Redesigning a nanobody against a Bacillus DUF4926 domain-containing protein

The starting design is a 126-residue nanobody that lies across the strands and adjoining loops of a Bacillus DUF4926 domain-containing protein, using mainly CDR2 and CDR3. All structures and binding outcomes here are computational predictions, and none comes from an assay.

Target sequence: MGFQEDDFVMVNHPDYPELQGLGIVTKASDEIALVWVYLYVDNSERFVHIEFLRHATDEEIRAASKS

Starting nanobody: QVQLVESGGGLVQAGGSLRLSCAASGLTLSNTALAWFRRAPGKEREFVAAIVWSDGITYYADSVKGRFTISRDHAKNTVSLQMNSLRPEDTAVYYCAALISPRNAASPPDGDTEYWGQGTRVTVSA

Computed backbone of the complex, before any changes:
Amino acid sequence: MGFQEDDFVMVNHPDYPELQGLGIVTKASDEIALVWVYLYVDNSERFVHIEFLRHATDEEIRAASKS
Amino acid sequence: QVQLVESGGGLVQAGGSLRLSCAASGLTLSNTALAWFRRAPGKEREFVAAIVWSDGITYYADSVKGRFTISRDHAKNTVSLQMNSLRPEDTAVYYCAALISPRNAASPPDGDTEYWGQGTRVTVSA
Repeated sequence: MGFQEDDFVMVNHPDYPELQGLGIVTKASDEIALVWVYLYVDNSERFVHIEFLRHATDEEIRAASKS
Repeated sequence: QVQLVESGGGLVQAGGSLRLSCAASGLTLSNTALAWFRRAPGKEREFVAAIVWSDGITYYADSVKGRFTISRDHAKNTVSLQMNSLRPEDTAVYYCAALISPRNAASPPDGDTEYWGQGTRVTVSA
């Protein structure tokens, strides 16, 4: 549904401050609006509803590689 | 072997409540999301609710928000769906699913990342 494995995404969940930041989609399913995301800020894998995701911009990806 | 066993379905009047349970065995839940899906007669299976085992974060379909609550029990390796204010359109077979994180390599021996129970029927009468 607009997200595929290896897409870079920005996670922003308003109710869970730990669900923030740049990640990469590790698994997506056509049947559900939830995806597995490897989140770089804490090296965790999170299951996140697509309403809390957007595709990361090239600037965001580049900024993360410099830190 | 991975096994998901649903229970708690039945017949209930509109406005009533039911609690579904799903017992999971044969897999490590720490890298798993447990979810409920439902399929009404003549319709496609649709997402109802999910809980991520490790962090406890929950997600709900818009049609059930405020009425259904998903929860987990660490001691029993179960997930439950408390269904309140039931409506006739909630009538469906409810399925428990285990959705396994591919990066943590705790997948069952056959390599599958999705496992499904056999379903439990919920009928809500007017």

Numbering runs sequentially along each chain, with no antibody scheme. In CDR2, Y59 nestles among target H13, L34, F47, V48, H49 and F52 and hydrogen-bonds to the backbone of target F47. Binder A33, V52 and L99 gather around that same phenylalanine, while CDR3 runs over target K27, W36 and E45. Framework F37 and F47 cover target I32 and L34, and salt bridges join binder R45 to target E31 and binder D55 to target R46. This design is the current lead until another beats it.

With D55E+I57M+P102E, the binder is predicted to underperform the current lead. The mutations alter the salt bridge to target R46, the isoleucine against target Y16 and L19, and the proline against target T26, K27 and W36. No reliable pose emerges, so the loss cannot be traced to one site.

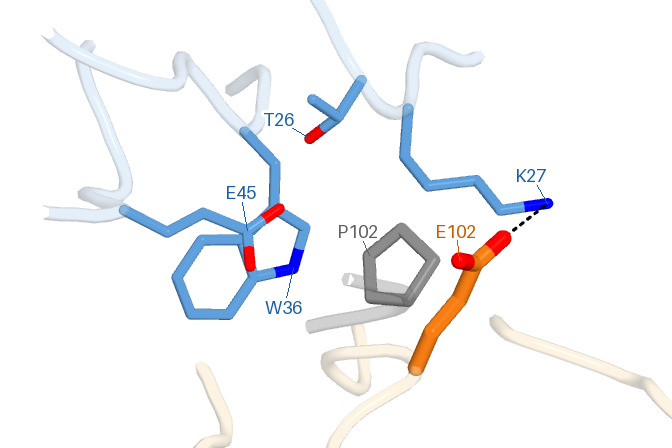
P102E near target T26, K27, W36 and E45, with the old side chain gray, the new one orange and target residues blue. Only one of the repeated predictions is pictured each time, with dashes for its possible hydrogen bonds; the discussion ignores those that don't recur across predictions.

A106G has essentially no predicted effect on binding. Neither alanine nor glycine keeps a contact with the target from this part of CDR3, and the alanine stays.

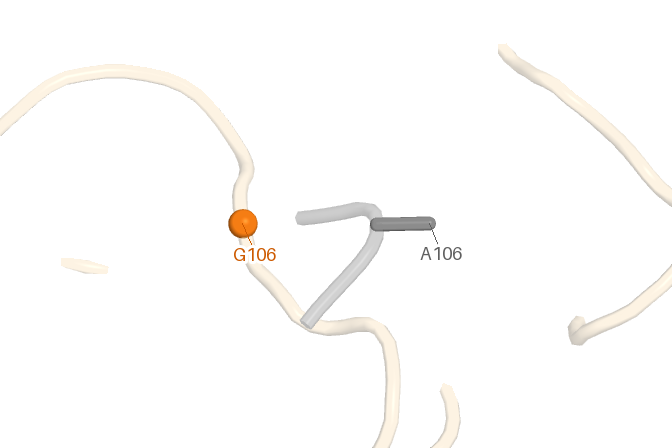
A106G, with the old binder laid onto the new pose and no target residue near enough to draw.

For the binder carrying R103L, predicted association is on par with the current lead. Leucine lies against target Y38 and E45 as arginine does, although the backbone hydrogen bond to E45 goes and binder Y59 loses touch with target H13. The mutation is not kept.

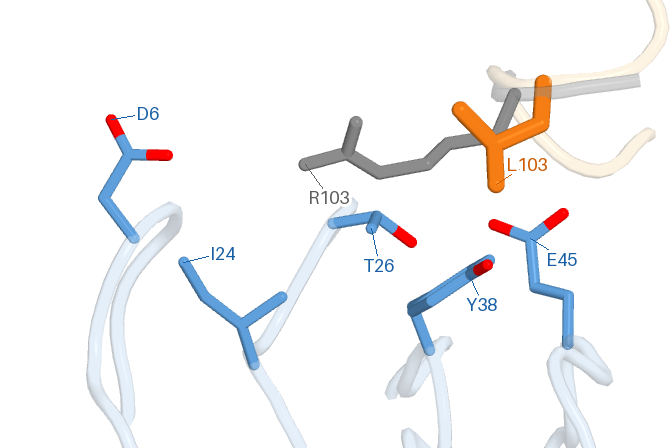
R103L with target D6, I24, T26, Y38 and E45.

With D55L+Y59D+E114L, the binder is expected to do worse than the current lead, and it cannot be placed with confidence. Leucine cannot keep the salt bridge to target R46, and aspartate puts a short, charged group where a ring fills a largely nonpolar site. Either could be costly, as could replacing binder E114, though it only grazes target K27 and S29.

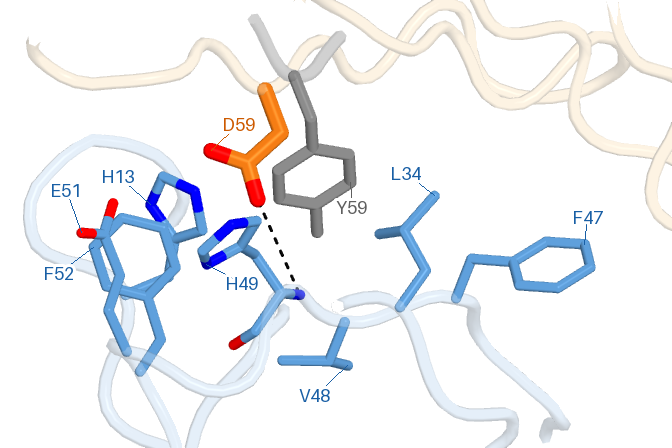
Y59D with target H13, L34, F47, V48, H49, E51 and F52.

Y59W+L99N+D110N is predicted to be favorable, and this design becomes the current lead. Tryptophan keeps all the tyrosine's contacts and also reaches target L19. Binder N99 still rests on target F47 but adds hydrogen bonds to target K27 and W36, which a leucine side chain cannot make. Position 110 has no lasting contact before or after. Elsewhere, binder A33 meets target W36, binder I57 meets target E18, and the backbone of binder T113 bonds to target K27. The larger ring and the new amide bonds are both plausible contributors, but they arrive together.

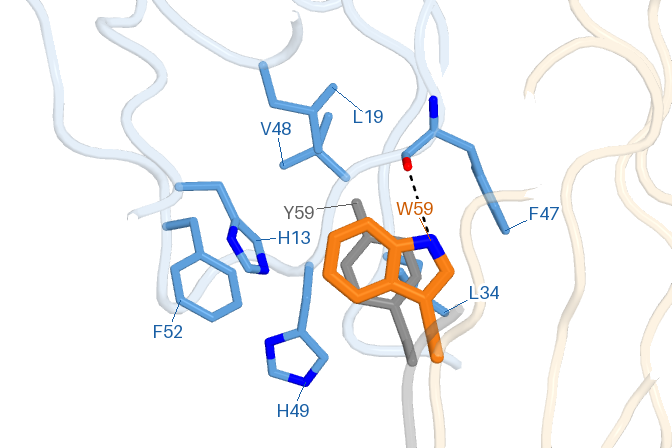
Y59W with target H13, L19, L34, F47, V48, H49 and F52.

For the binder carrying I100R, modelled association is favored over the current lead, and the arginine is carried forward. Both side chains only brush target K27 and W36, and binder A33 loses its contact with that tryptophan, so the contacts do not explain the gain.

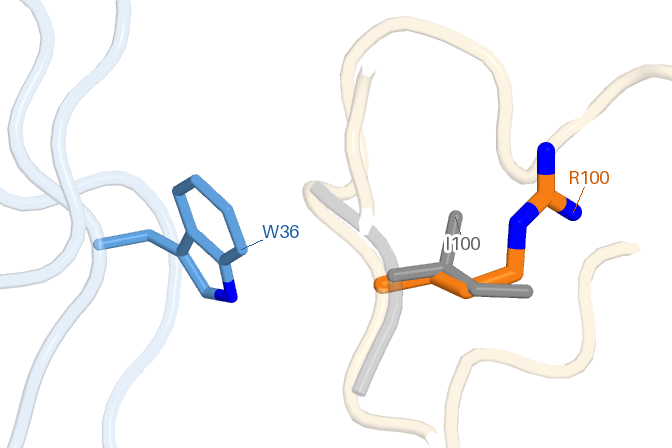
I100R beside target W36.

With R103A, the binder is predicted to fall far short of the current lead. In that lead the arginine makes only glancing contact with target Y38 and E45, and alanine retains just the touch on E45. So small a change in contacts hardly accounts for so large a loss.

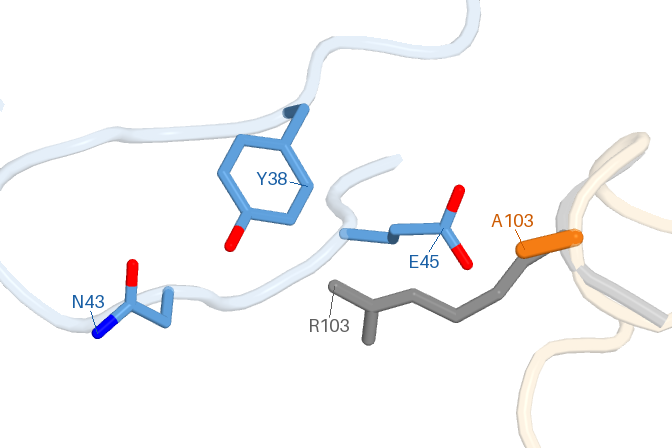
R103A with target Y38, N43 and E45.

D55E+W59Y+N99F is computed to be strongly unfavorable. Glutamate preserves the salt bridge to target R46, but tyrosine gives up packing against target L19 and F47. Phenylalanine at 99 lies against target I32 and F47 and forfeits the hydrogen bonds to target K27 and W36. Binder P102 gains target W36, while other contacts lapse, including the backbone bond from binder T113 to target K27. Undoing the earlier changes at 59 and 99 probably matters, though neither is isolated.

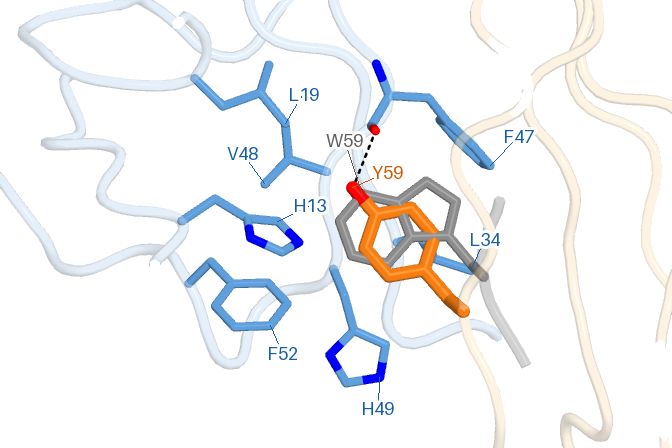
W59Y with target H13, L19, L34, F47, V48, H49 and F52.

For the binder carrying E114N, predicted association is strongly disfavored relative to the current lead. Here the glutamate forms a salt bridge with target K27, despite lying near the like charge of target E31. The asparagine variant has no dependable pose. A neutral amide cannot form that ion pair, which suggests that this lead benefits from negative charge near the lysine.

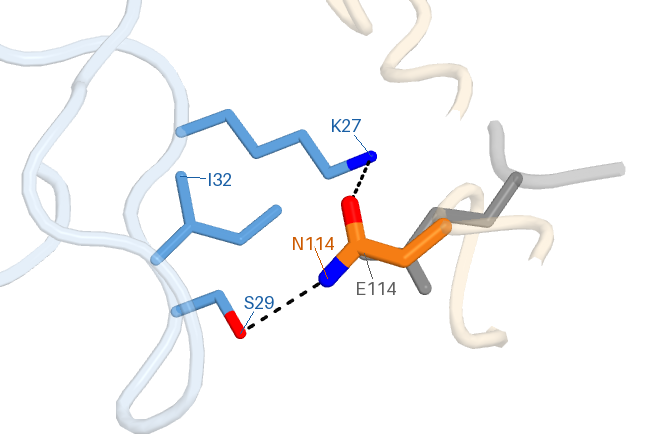
E114N with target K27, S29 and I32.

With T32V+V52A+R100P, the binder is predicted to outperform the current lead, and all three mutations are kept. Position 32 still only skims target W36, and the smaller side chain at 52 draws back from target F47. The backbone of binder P100 now hydrogen-bonds to target K27 and that of binder N99 to target W36, on which binder P102 also settles. Proline may hold CDR3 in a shape that presents its backbone to the target, although it is not tested alone. Target K27 meanwhile loses a hydrogen bond from binder T113 and its salt bridge with binder E114, so that bridge is not needed in every setting.

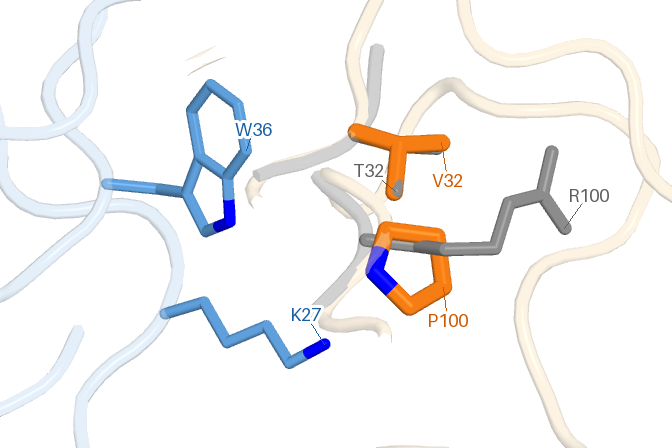
R100P and T32V with target K27 and W36.

D55S+I57L+S101T is predicted to be strongly unfavorable and yields no trustworthy pose. Serine removes the charge that pairs with target R46, and leucine reshapes the side chain lying on target Y16, E18 and L19. Threonine adds a methyl where binder S101 fits against target W36 and bonds to target E45. Any of these could contribute.

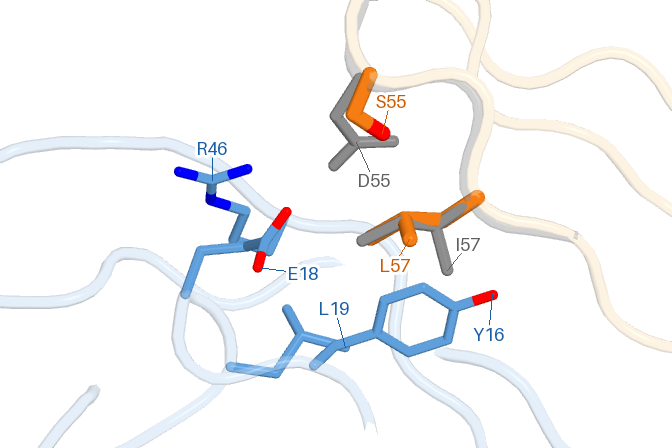
I57L and D55S, with the variant laid onto the earlier design's pose, beside target Y16, E18, L19 and R46.

When R103L is made in this newer background, predicted association is strongly disfavored relative to the current lead. The arginine now forms a salt bridge with target E45 as well as resting on it and on target Y38. Leucine keeps only the packing on E45. Across the interface, binder I57 loses target E18, and binder W59 loses both target L19 and its bond to the backbone of target F47. The same mutation is neutral in the starting design, so the interface seems to have grown dependent on the arginine.

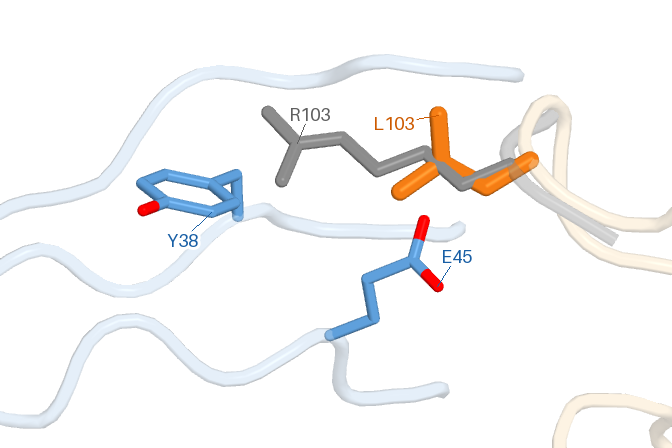
R103L with target Y38 and E45.

With I57F, the binder is expected to underperform the current lead. The ring retains contact with target Y16, E18 and L19, and that tyrosine even gains a backbone hydrogen bond from binder T58 and packing from binder W59. The contacts offer no reason for the decline, a reminder that more of them need not mean a better design.

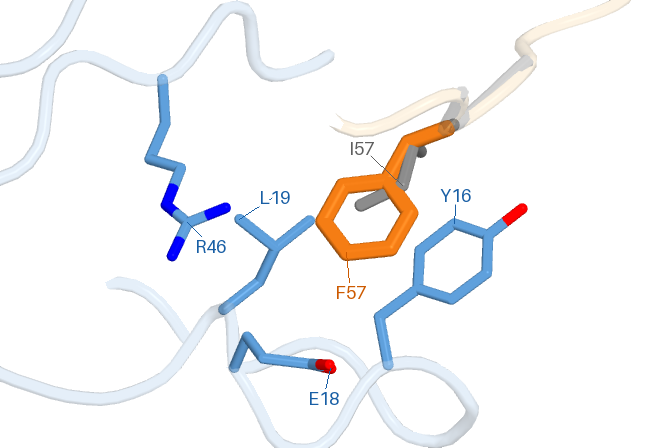
I57F with target Y16, E18, L19 and R46.

A105G is computed to be favorable and is carried into the current lead. Neither residue holds a contact with the target. Nearby, binder S101 gains packing against target E45, while binder N99 loses target F47 and binder R103 loses target Y38. Glycine may let the loop adopt a more comfortable backbone conformation, but the contacts alone do not establish a cause.

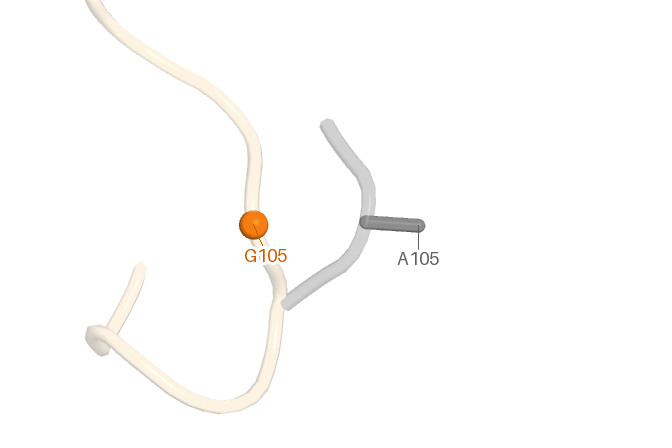
A105G, with no target residue near enough to draw.

For the binder carrying N99L+S101R+E114D, modelled association is far less favorable than for the current lead. Leucine keeps the backbone bond to target W36 but trades the side-chain bonds to target K27 and W36 for packing on target I32 and F47. Arginine at 101 still touches target W36 and E45 but lacks serine's hydrogen bond to the latter. Aspartate at 114 gains a salt bridge to target K27, while binder D62 comes near the like charge of target E51 and binder R103 loses its bond to the backbone of target N43. The lost CDR3 hydrogen bonds may well outweigh the new ion pair.

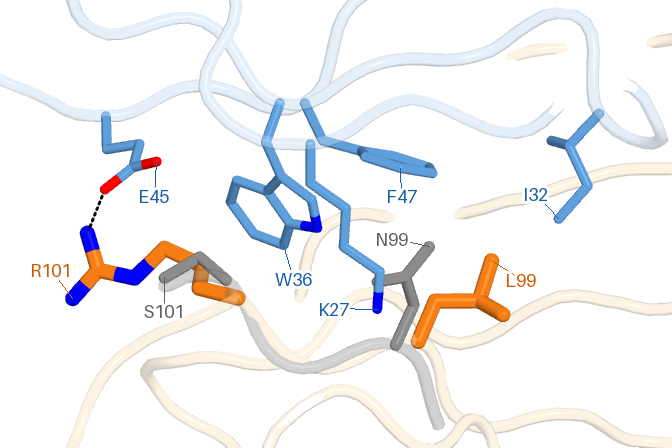
N99L and S101R with target K27, I32, W36, E45 and F47.

With A33F+W59F+T113E, the binder is predicted to trail the current lead by a wide margin, with no convincing pose. Phenylalanine may crowd the space where binder A33 meets target W36 and F47. The ring at 59 shrinks and loses its hydrogen-bond donor, and a longer, charged side chain replaces the threonine against target K27 and S29. Their separate effects are unknown.

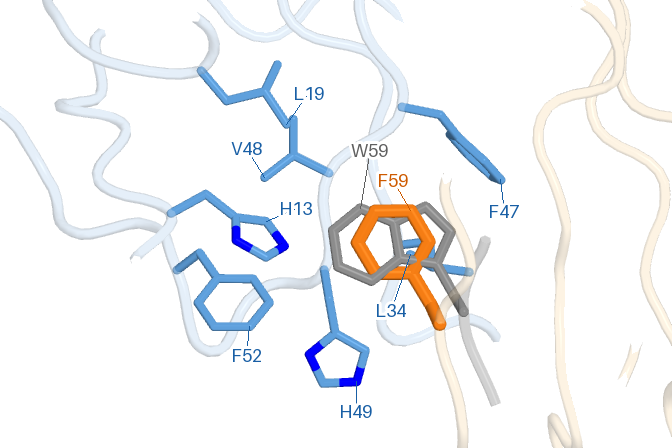
W59F with target H13, L19, L34, F47, V48, H49 and F52.

The best design overall carries T32V+V52A+Y59W+L99N+I100P+A105G+D110N relative to the start. It is predicted to bind far better than the starting nanobody, and its interface is modelled with confidence.

Final nanobody: QVQLVESGGGLVQAGGSLRLSCAASGLTLSNVALAWFRRAPGKEREFVAAIAWSDGITWYADSVKGRFTISRDHAKNTVSLQMNSLRPEDTAVYYCAANPSPRNGASPPNGDTEYWGQGTRVTVSA

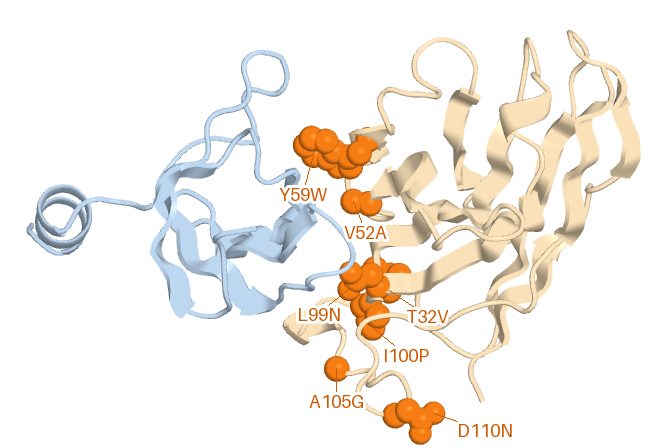
The whole final complex, with the target pale blue, the binder pale orange and side chains that differ from the start as orange spheres.

Against this target, the predictions favor a large aromatic anchor in CDR2 paired with a hydrogen-bonding CDR3. The better designs have tryptophan at binder 59, filling the site around target L19, L34 and F47 and bonding to its backbone, and asparagine at binder 99, facing target K27 and W36. Proline at 100 and glycine at 105 appear to suit the loop, though of these four choices only the glycine is tested alone. The best design also retains a small A33, an acidic D55 opposite target R46, an aliphatic I57, S101 and R103 at target E45, and framework contacts with target E31, I32 and L34.

Single mutations argue against phenylalanine at binder 57 and, in the improved backgrounds where they are tried, against alanine or leucine at 103 and asparagine at 114. Combined mutations argue more tentatively against a smaller or charged residue at 59, a hydrophobic one at 99, and added bulk at 33 or 101. Because the predicted cost of a mutation can shift as the rest of the binder changes, tolerance in one design should be checked again in the next.